# An antibody Fv against ribosomal RNA small subunit methyltransferase I

The target is ribosomal RNA small subunit methyltransferase I from Betaproteobacteria: MHTSFAHLIDAARDSFCSGTLYVVATPIGNLADISARALASFEAADVVCAEDTRVTGQLLSAYGIRAKRLVSLREHNERGMAEQVARWLSEGQIVVQVSDAGTPAVSDPGARLVEAVRAAGHPVRRCPAPAP

Our starting Fv, numbered sequentially along each chain: VH: EVQLQESGPSLVKPSQTLSLTCSVTGDSVKKGSWSWIRKFPGNKLEYMGYIDPDGDTYYHPSLKSRISITRDTSKNQHYLQLSSVTTEDTATYYCANHGLSYWGEGTLVTVSA VL: DIVLTQSPATLSVTPGDSVSLSCRASQSVLSLLHWYQQKSHESPRLLIKYASELESGIPSRFSGSGSGTDFTLSINSVETEDFGMYFCQQSSRVPWTFGGGTKLEIK

A model of the two together, with the target as the first chain:
Amino acid sequence: MHTSFAHLIDAARDSFCSGTLYVVATPIGNLADISARALASFEAADVVCAEDTRVTGQLLSAYGIRAKRLVSLREHNERGMAEQVARWLSEGQIVVQVSDAGTPAVSDPGARLVEAVRAAGHPVRRCPAPAP
Amino acid sequence: EVQLQESGPSLVKPSQTLSLTCSVTGDSVKKGSWSWIRKFPGNKLEYMGYIDPDGDTYYHPSLKSRISITRDTSKNQHYLQLSSVTTEDTATYYCANHGLSYWGEGTLVTVSA
Amino acid sequence: DIVLTQSPATLSVTPGDSVSLSCRASQSVLSLLHWYQQKSHESPRLLIKYASELESGIPSRFSGSGSGTDFTLSINSVETEDFGMYFCQQSSRVPWTFGGGTKLEIK
Repeated sequence: MHTSFAHLIDAARDSFCSGTLYVVATPIGNLADISARALASFEAADVVCAEDTRVTGQLLSAYGIRAKRLVSLREHNERGMAEQVARWLSEGQIVVQVSDAGTPAVSDPGARLVEAVRAAGHPVRRCPAPAP
Repeated sequence: EVQLQESGPSLVKPSQTLSLTCSVTGDSVKKGSWSWIRKFPGNKLEYMGYIDPDGDTYYHPSLKSRISITRDTSKNQHYLQLSSVTTEDTATYYCANHGLSYWGEGTLVTVSA
Repeated sequence: DIVLTQSPATLSVTPGDSVSLSCRASQSVLSLLHWYQQKSHESPRLLIKYASELESGIPSRFSGSGSGTDFTLSINSVETEDFGMYFCQQSSRVPWTFGGGTKLEIK
């Protein structure tokens, strides 16, 4: 990673809060569209949850980022995954859930995880944050 | 190590607003979520709500019309306000981190004419 | 709301006895059930998290078991410092709720 780009990611790292689930949209077909804050979230995260860990792993490798832990979000693991995420968040961990920017919300397994985590009483944020 | 300390008046008159401060050391109020819990006479505990890192709140449905949880990140404090109190609000009030693993010492608030 | 029912309400024992405290949830809380101790004039102290995980610094004579709706806190060989109130708490669904408590007292 270029030194000045790495410095921007380092500067964004301090904005990530313990015990919080971050929802990160990934670019479809264009790696250059991902924000420095989204990249920093992958480095700051204790756990990255992805629908397809191969695709997400390739993205992270393209940016020279190694997730501390990369786990698969699968449809038939939903109940167990929501419980596990709630545990990590209660322990103060930072969890990132990677979503496909093109996936409709009603059919998105990540959206169902978000609702379950909220119902269990944990904060969820989008990353990057909405523009001012 | 995270430490929490409640402060505020110990006696409040009915219909007034109960106001408490939680001072936090060893962690950043801005970067976490913070909870209020109360314990009634007779050993009943009630989770009151939390404030998250965005400043958004969750409140117990039975308190939603009367409760406000706020924070001042520059002072590393968060606050509880409970309006229109009655004698049924007499309790020991605790602040805690969101995982409820660190608790303040608690402060007894008596609501009495 | 998820109601947690603790039994017995009071348990009188002699130091050295082993005891079990029950917590039953009105619906499944999975493993998101935690145990607290509260002695007179002190704040609650987390003992067991996620039904069975011992919190750091808690003596190994404490243990927890269960999942779903039925949970048990066990104390092997009660010591004099263990007398006080014990509460279960669920974090599976807001509002988070506590049980009514079990008082552990000296016989």

All the structures and binding effects here come from prediction, and none from the bench.

## The loops around target C17 and G121

We begin with VL V94A, which is predicted to be strongly deleterious. V94, in CDR-L3, makes a main-chain hydrogen bond with target A119, and with alanine there is no reliable docked structure. Alanine could make the same bond, so perhaps the branched side chain helps hold the loop in shape.

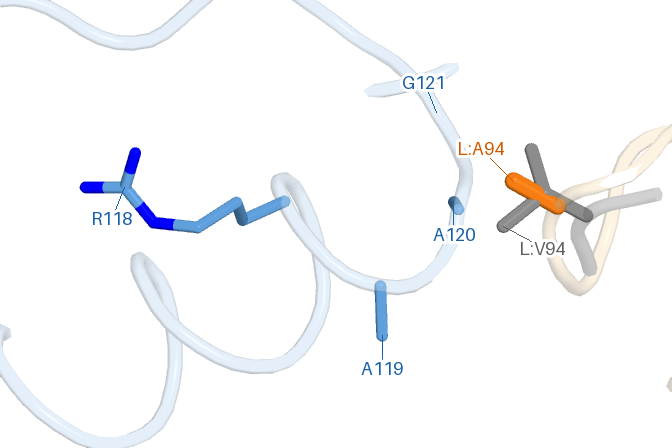
VL V94A near target A119 and G121, with the old side chain gray, the new one orange and the target's residues blue. In every panel, a dashed line is a polar contact in that particular model; a bond that most other predictions lack is treated as absent in the text.

Trial 2, VH P53I, is predicted to destabilize the complex severely. This CDR-H2 proline rests against target C17, and the isoleucine variant finds no convincing placement. A bulkier, branched residue may not suit the turn.

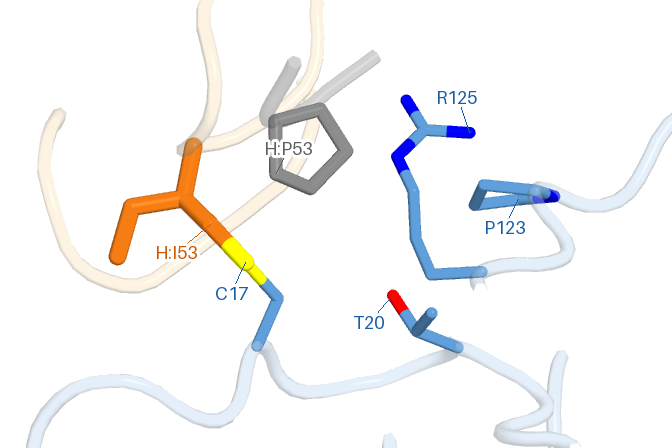
VH P53I beside target C17, T20 and P123.

Next comes VL W96Y, and the modelled interaction gets stronger. In CDR-L3, tryptophan donates a hydrogen bond to the backbone of target A120 and lies against G121. Tyrosine keeps that bond and packs on A120 instead. The smaller ring, still carrying a donor, plausibly fits this helix end better. This becomes our working design.

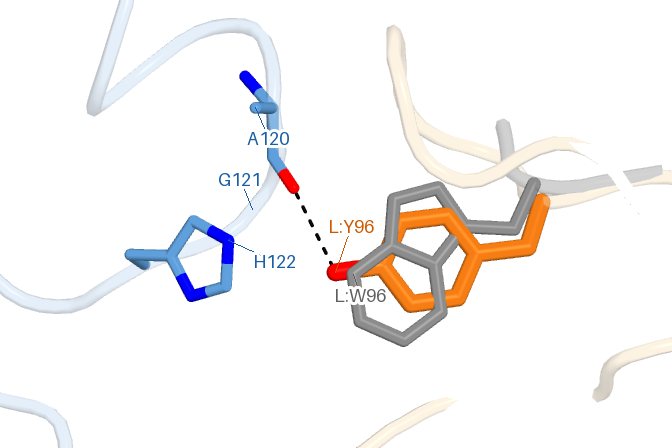
VL W96Y with target A120, G121 and H122.

In trial 4, VH S33F with VL E53T/R93K is predicted to diminish binding sharply. VH F33 reaches target G19 and P123, but VL T53 gives up the salt bridge to target R87, while VL 93 stays peripheral. VH K31, Y50 and D52 also lose contacts. The ring may displace its neighbours, though we cannot separate that from the lost charge.

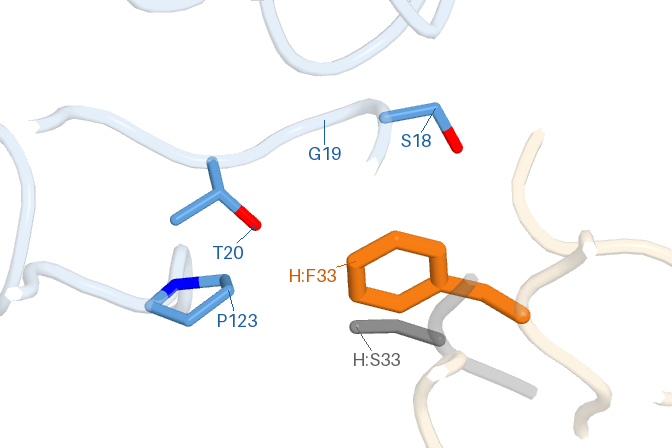
VH S33F among target S18, G19 and P123.

## The two flanks: target R87 and S18

VL Y50K is predicted to be highly deleterious. The CDR-L2 tyrosine lies across target R87 and E91 and hydrogen-bonds to the R87 backbone. Lysine might pair with E91, yet no dependable pose emerges. It probably cannot replace the flat ring, and it would bring positive charge near R87.

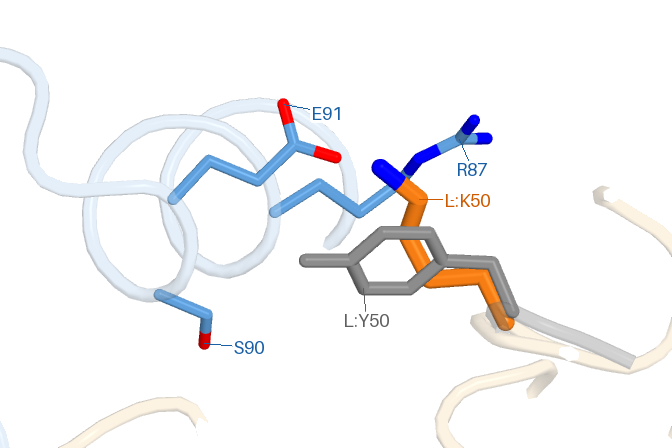
VL Y50K, overlaid on the earlier design's pose, near target R87, S90 and E91.

Trial 6, VH K31R/G32K/P53G, is predicted to boost binding. In CDR-H1, R31 preserves the backbone bonding to target S18 and adds packing on S15 and C17. VH K32 only brushes S18, and G53 largely lets go of C17. Further away, VL Y50 gains a hydrogen bond to target E91, and VL Y96 to the G121 backbone. Arginine's broader contact is an attractive explanation, but no substitution is isolated. All three join the working design.

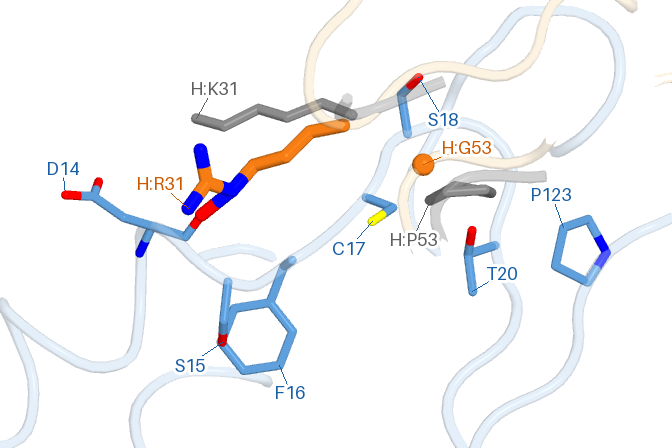
VH K31R and P53G near target S15, C17 and S18.

## The centre and its neighbours: target G121 and P123

With VL Y96N, the modelled interaction gets weaker. Tyrosine bonds to the backbone of target A120 and G121, whereas asparagine hardly reaches A120. VH H98 finds target H122, but VL K49 and Y50 lose their hold on E91. Polarity without reach seems insufficient, so we keep tyrosine.

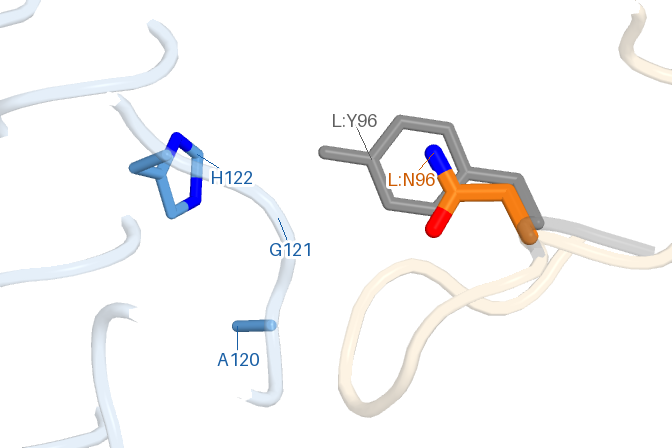
VL Y96N facing target A120 and G121.

Trial 8 combines VH R31N/G53N with VL L30Y and is predicted to destabilize the complex greatly. VH N53 gains hydrogen bonds to target S18 and T20, and VL Y30 packs on target E83 as leucine did. However, VH N31 loses the S15 and C17 packing and part of the S18 bonding. The salt bridges from VH D56 to target R125 and VL K49 to E91 also go. The new bonds apparently cannot compensate.

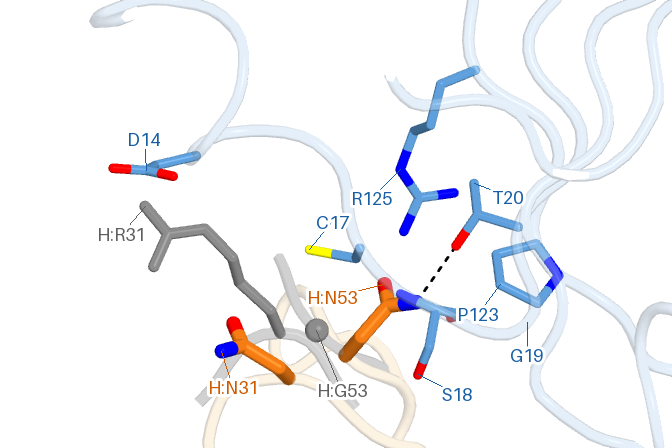
VH R31N and G53N around target C17, S18 and T20.

A large predicted drop in binding follows VH S33R/D56T with VL Y96F. VH R33 bonds to target G19 and H122, while T56 reduces the R125 salt bridge to a hydrogen bond. VL F96, lacking the hydroxyl, cannot bond to the backbone of target A120 or G121, and VH Y50 and H98 lose G121 too. Any of the substitutions could contribute.

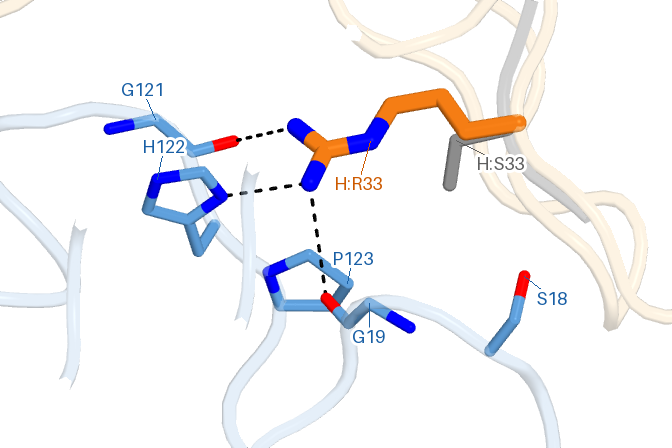
VH S33R near target G19, H122 and P123.

## The helix from target E83 to E91

On its own, VL L32Y is predicted to be deleterious. The CDR-L1 leucine packs on target E83. Tyrosine instead packs on A86 and R87 and bonds to the backbone of E83 and R87. That looks richer, but VL S31, K49 and Y50 lose their bonds to E83, E91 and R87 respectively, although Y50 picks up S90. The larger ring seems to gain at its neighbours' expense.

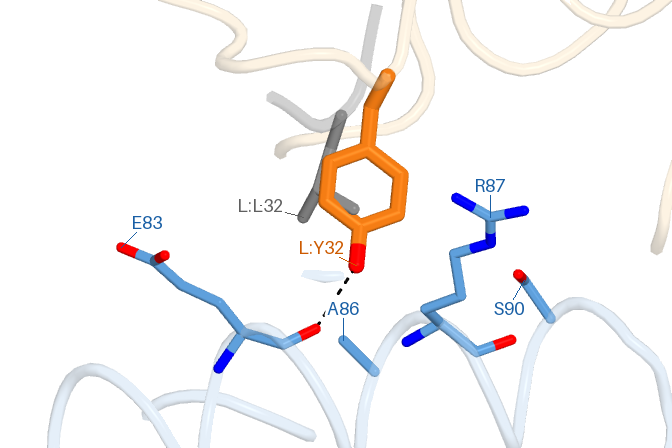
VL L32Y along target E83, A86 and R87.

In trial 11, VL L32F/Y50I/S91P, the modelled interaction gets much weaker. VL F32 spreads over target E83, A86 and R87, and VL P91, like serine, only grazes A120. VL I50 retains R87 packing but neither hydrogen-bonds nor packs on E91. VL S31 and K49 again lose their bonds, which hints that a ring at VL 32 disturbs them, though the other substitutions cloud the comparison.

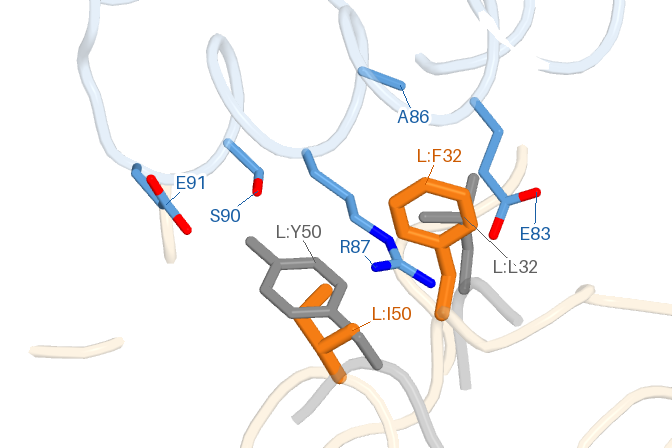
VL L32F and Y50I against target E83, R87 and E91.

## The CDR3 loops at target A119 to G121

VH G99D with VL E53Q/Y96P is predicted to be severely deleterious. No credible complex is obtained, so we can only reason from the earlier contacts. Aspartate adds charge where glycine skims target S90, glutamine removes the charge paired with R87, and proline cannot donate hydrogen bonds to A120 or G121.

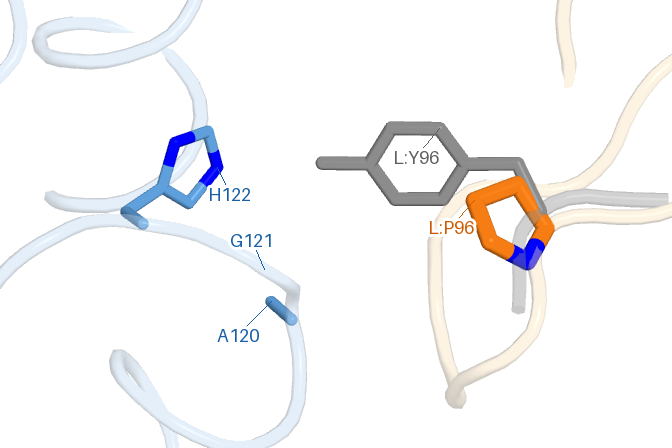
VL Y96P, overlaid on the earlier design's pose, by target A120 and G121.

Trial 13, VL V94H, is predicted to diminish binding greatly. Histidine packs on target G121, as valine now does, but trades the main-chain bond with A119 for a bond to the G121 backbone. VH Y50 and H98 lose their G121 contacts. Taken with alanine, this suggests that valine's size and shape suit a closely shared space.

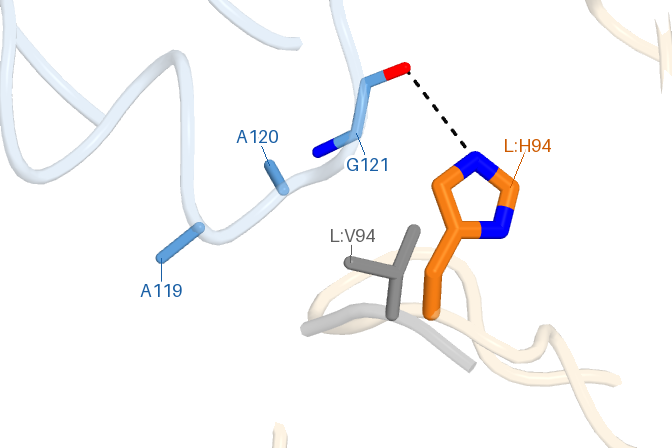
VL V94H beside target A119 and G121.

## Across the rim: target S18, R87 and R125

The combination of VH R31V/S33A and VL S31K is predicted to destabilize the complex markedly. VH V31 keeps the S18 backbone bonds but loses target S15 and C17, and VH A33 makes no lasting contact. VL K31 scarcely meets target E83, where serine had a backbone hydrogen bond, and the E91 contacts fade. Opposite charges nearby do not guarantee a salt bridge.

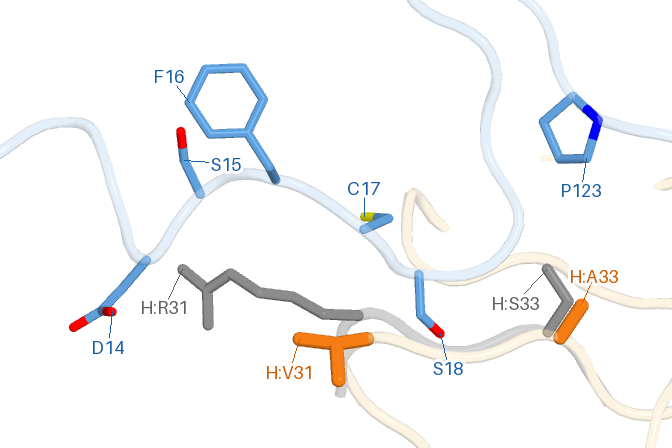
VH R31V and S33A near target S15, C17, S18 and P123.

Trial 15, VH K32R with VL Y50F/R93Y, is predicted to be roughly neutral. VH R32 gains a hydrogen bond to target S18, and VL Y93 packs on A119. VL F50 loses the hydroxyl's bonds but still covers target R87 and E91. The ring may therefore matter more than the hydroxyl, though gains elsewhere could mask a cost. The working design stays as it is.

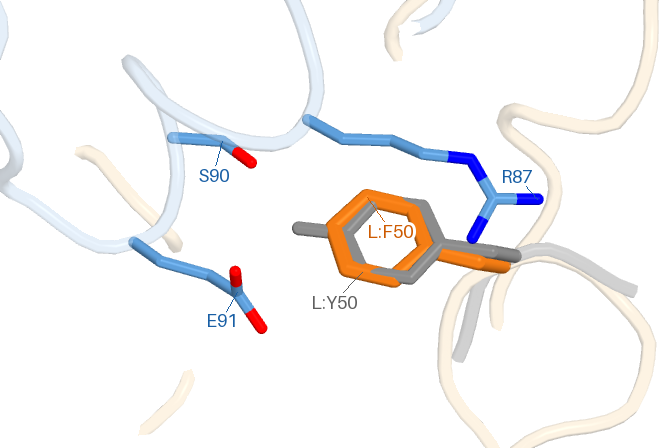
VL Y50F over target R87, S90 and E91.

With VH D52N and VL S31D/S91V, the modelled interaction gets weaker. VH N52 loses the salt bridge to target R125 and most of its P123 contact. VL D31 exchanges its bond to target E83 for a salt bridge with R87, and VL V91 remains marginal. VH D54 gains contacts, but VH R31 leaves C17 and H98 leaves G121. The rearrangement seems to cost more than it returns.

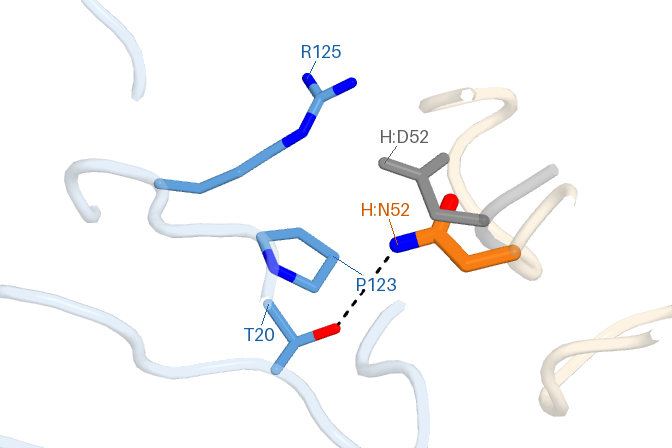
VH D52N near target T20, P123 and R125.

## The backbone of target A120 and G121

VL Y96D is predicted to be strongly deleterious. Aspartate holds no stable contact where tyrosine bonded to target A120 and G121, and the bonds from VL K49 and Y50 to E91 disappear. Like asparagine it is short, and its negative charge probably suits backbone carbonyl oxygens even less.

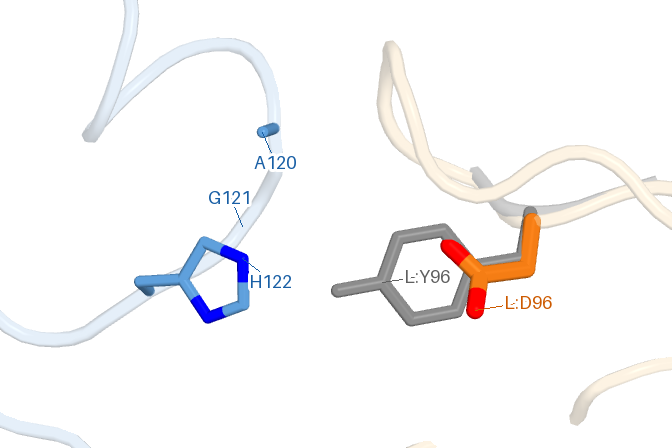
VL Y96D opposite target A120, G121 and H122.

## What this target asks of a binder

The best design carries VH K31R/G32K/P53G and VL W96Y, and is predicted to bind far more strongly than the start: VH: EVQLQESGPSLVKPSQTLSLTCSVTGDSVKRKSWSWIRKFPGNKLEYMGYIDGDGDTYYHPSLKSRISITRDTSKNQHYLQLSSVTTEDTATYYCANHGLSYWGEGTLVTVSA VL: DIVLTQSPATLSVTPGDSVSLSCRASQSVLSLLHWYQQKSHESPRLLIKYASELESGIPSRFSGSGSGTDFTLSINSVETEDFGMYFCQQSSRVPYTFGGGTKLEIK

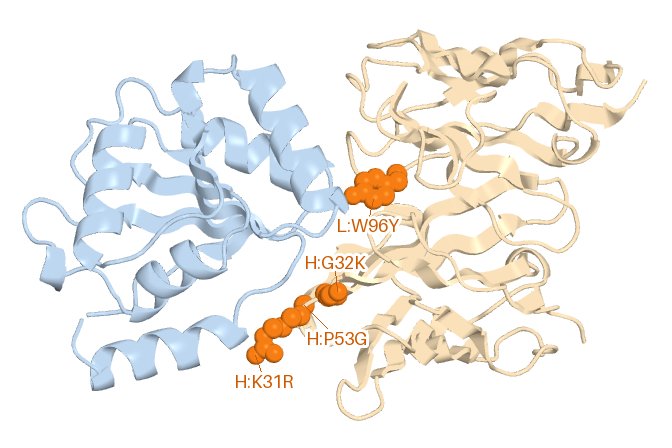
The whole final complex, with the target pale blue, the binder pale orange and side chains that differ from the start as orange spheres.

At the centre, the predictions favor reading the backbone of target A119 to G121. That calls for an aromatic hydrogen-bond donor at VL 96, preferably tyrosine, and valine at VL 94, with VH Y50 and H98 left undisturbed.

Along the helix, they favor an aromatic ring at VL 50 over target R87 and E91, flanked by VL E53 and K49 as complementary charges. Near target E83, they prefer leucine to a ring at VL 32, beside VL L30 and S31.

On the other side, they favor VH D52, D54 and D56 around target R125, and arginine at VH 31 against S15, C17 and S18. The support for these, and for glycine at VH 53, comes from contacts and combined substitutions.

The predictions argue against short polar residues at VL 96, alanine or histidine at VL 94, lysine at VL 50 and isoleucine at VH 53. Above all, they discourage adding a local contact when it costs the neighbouring residues theirs.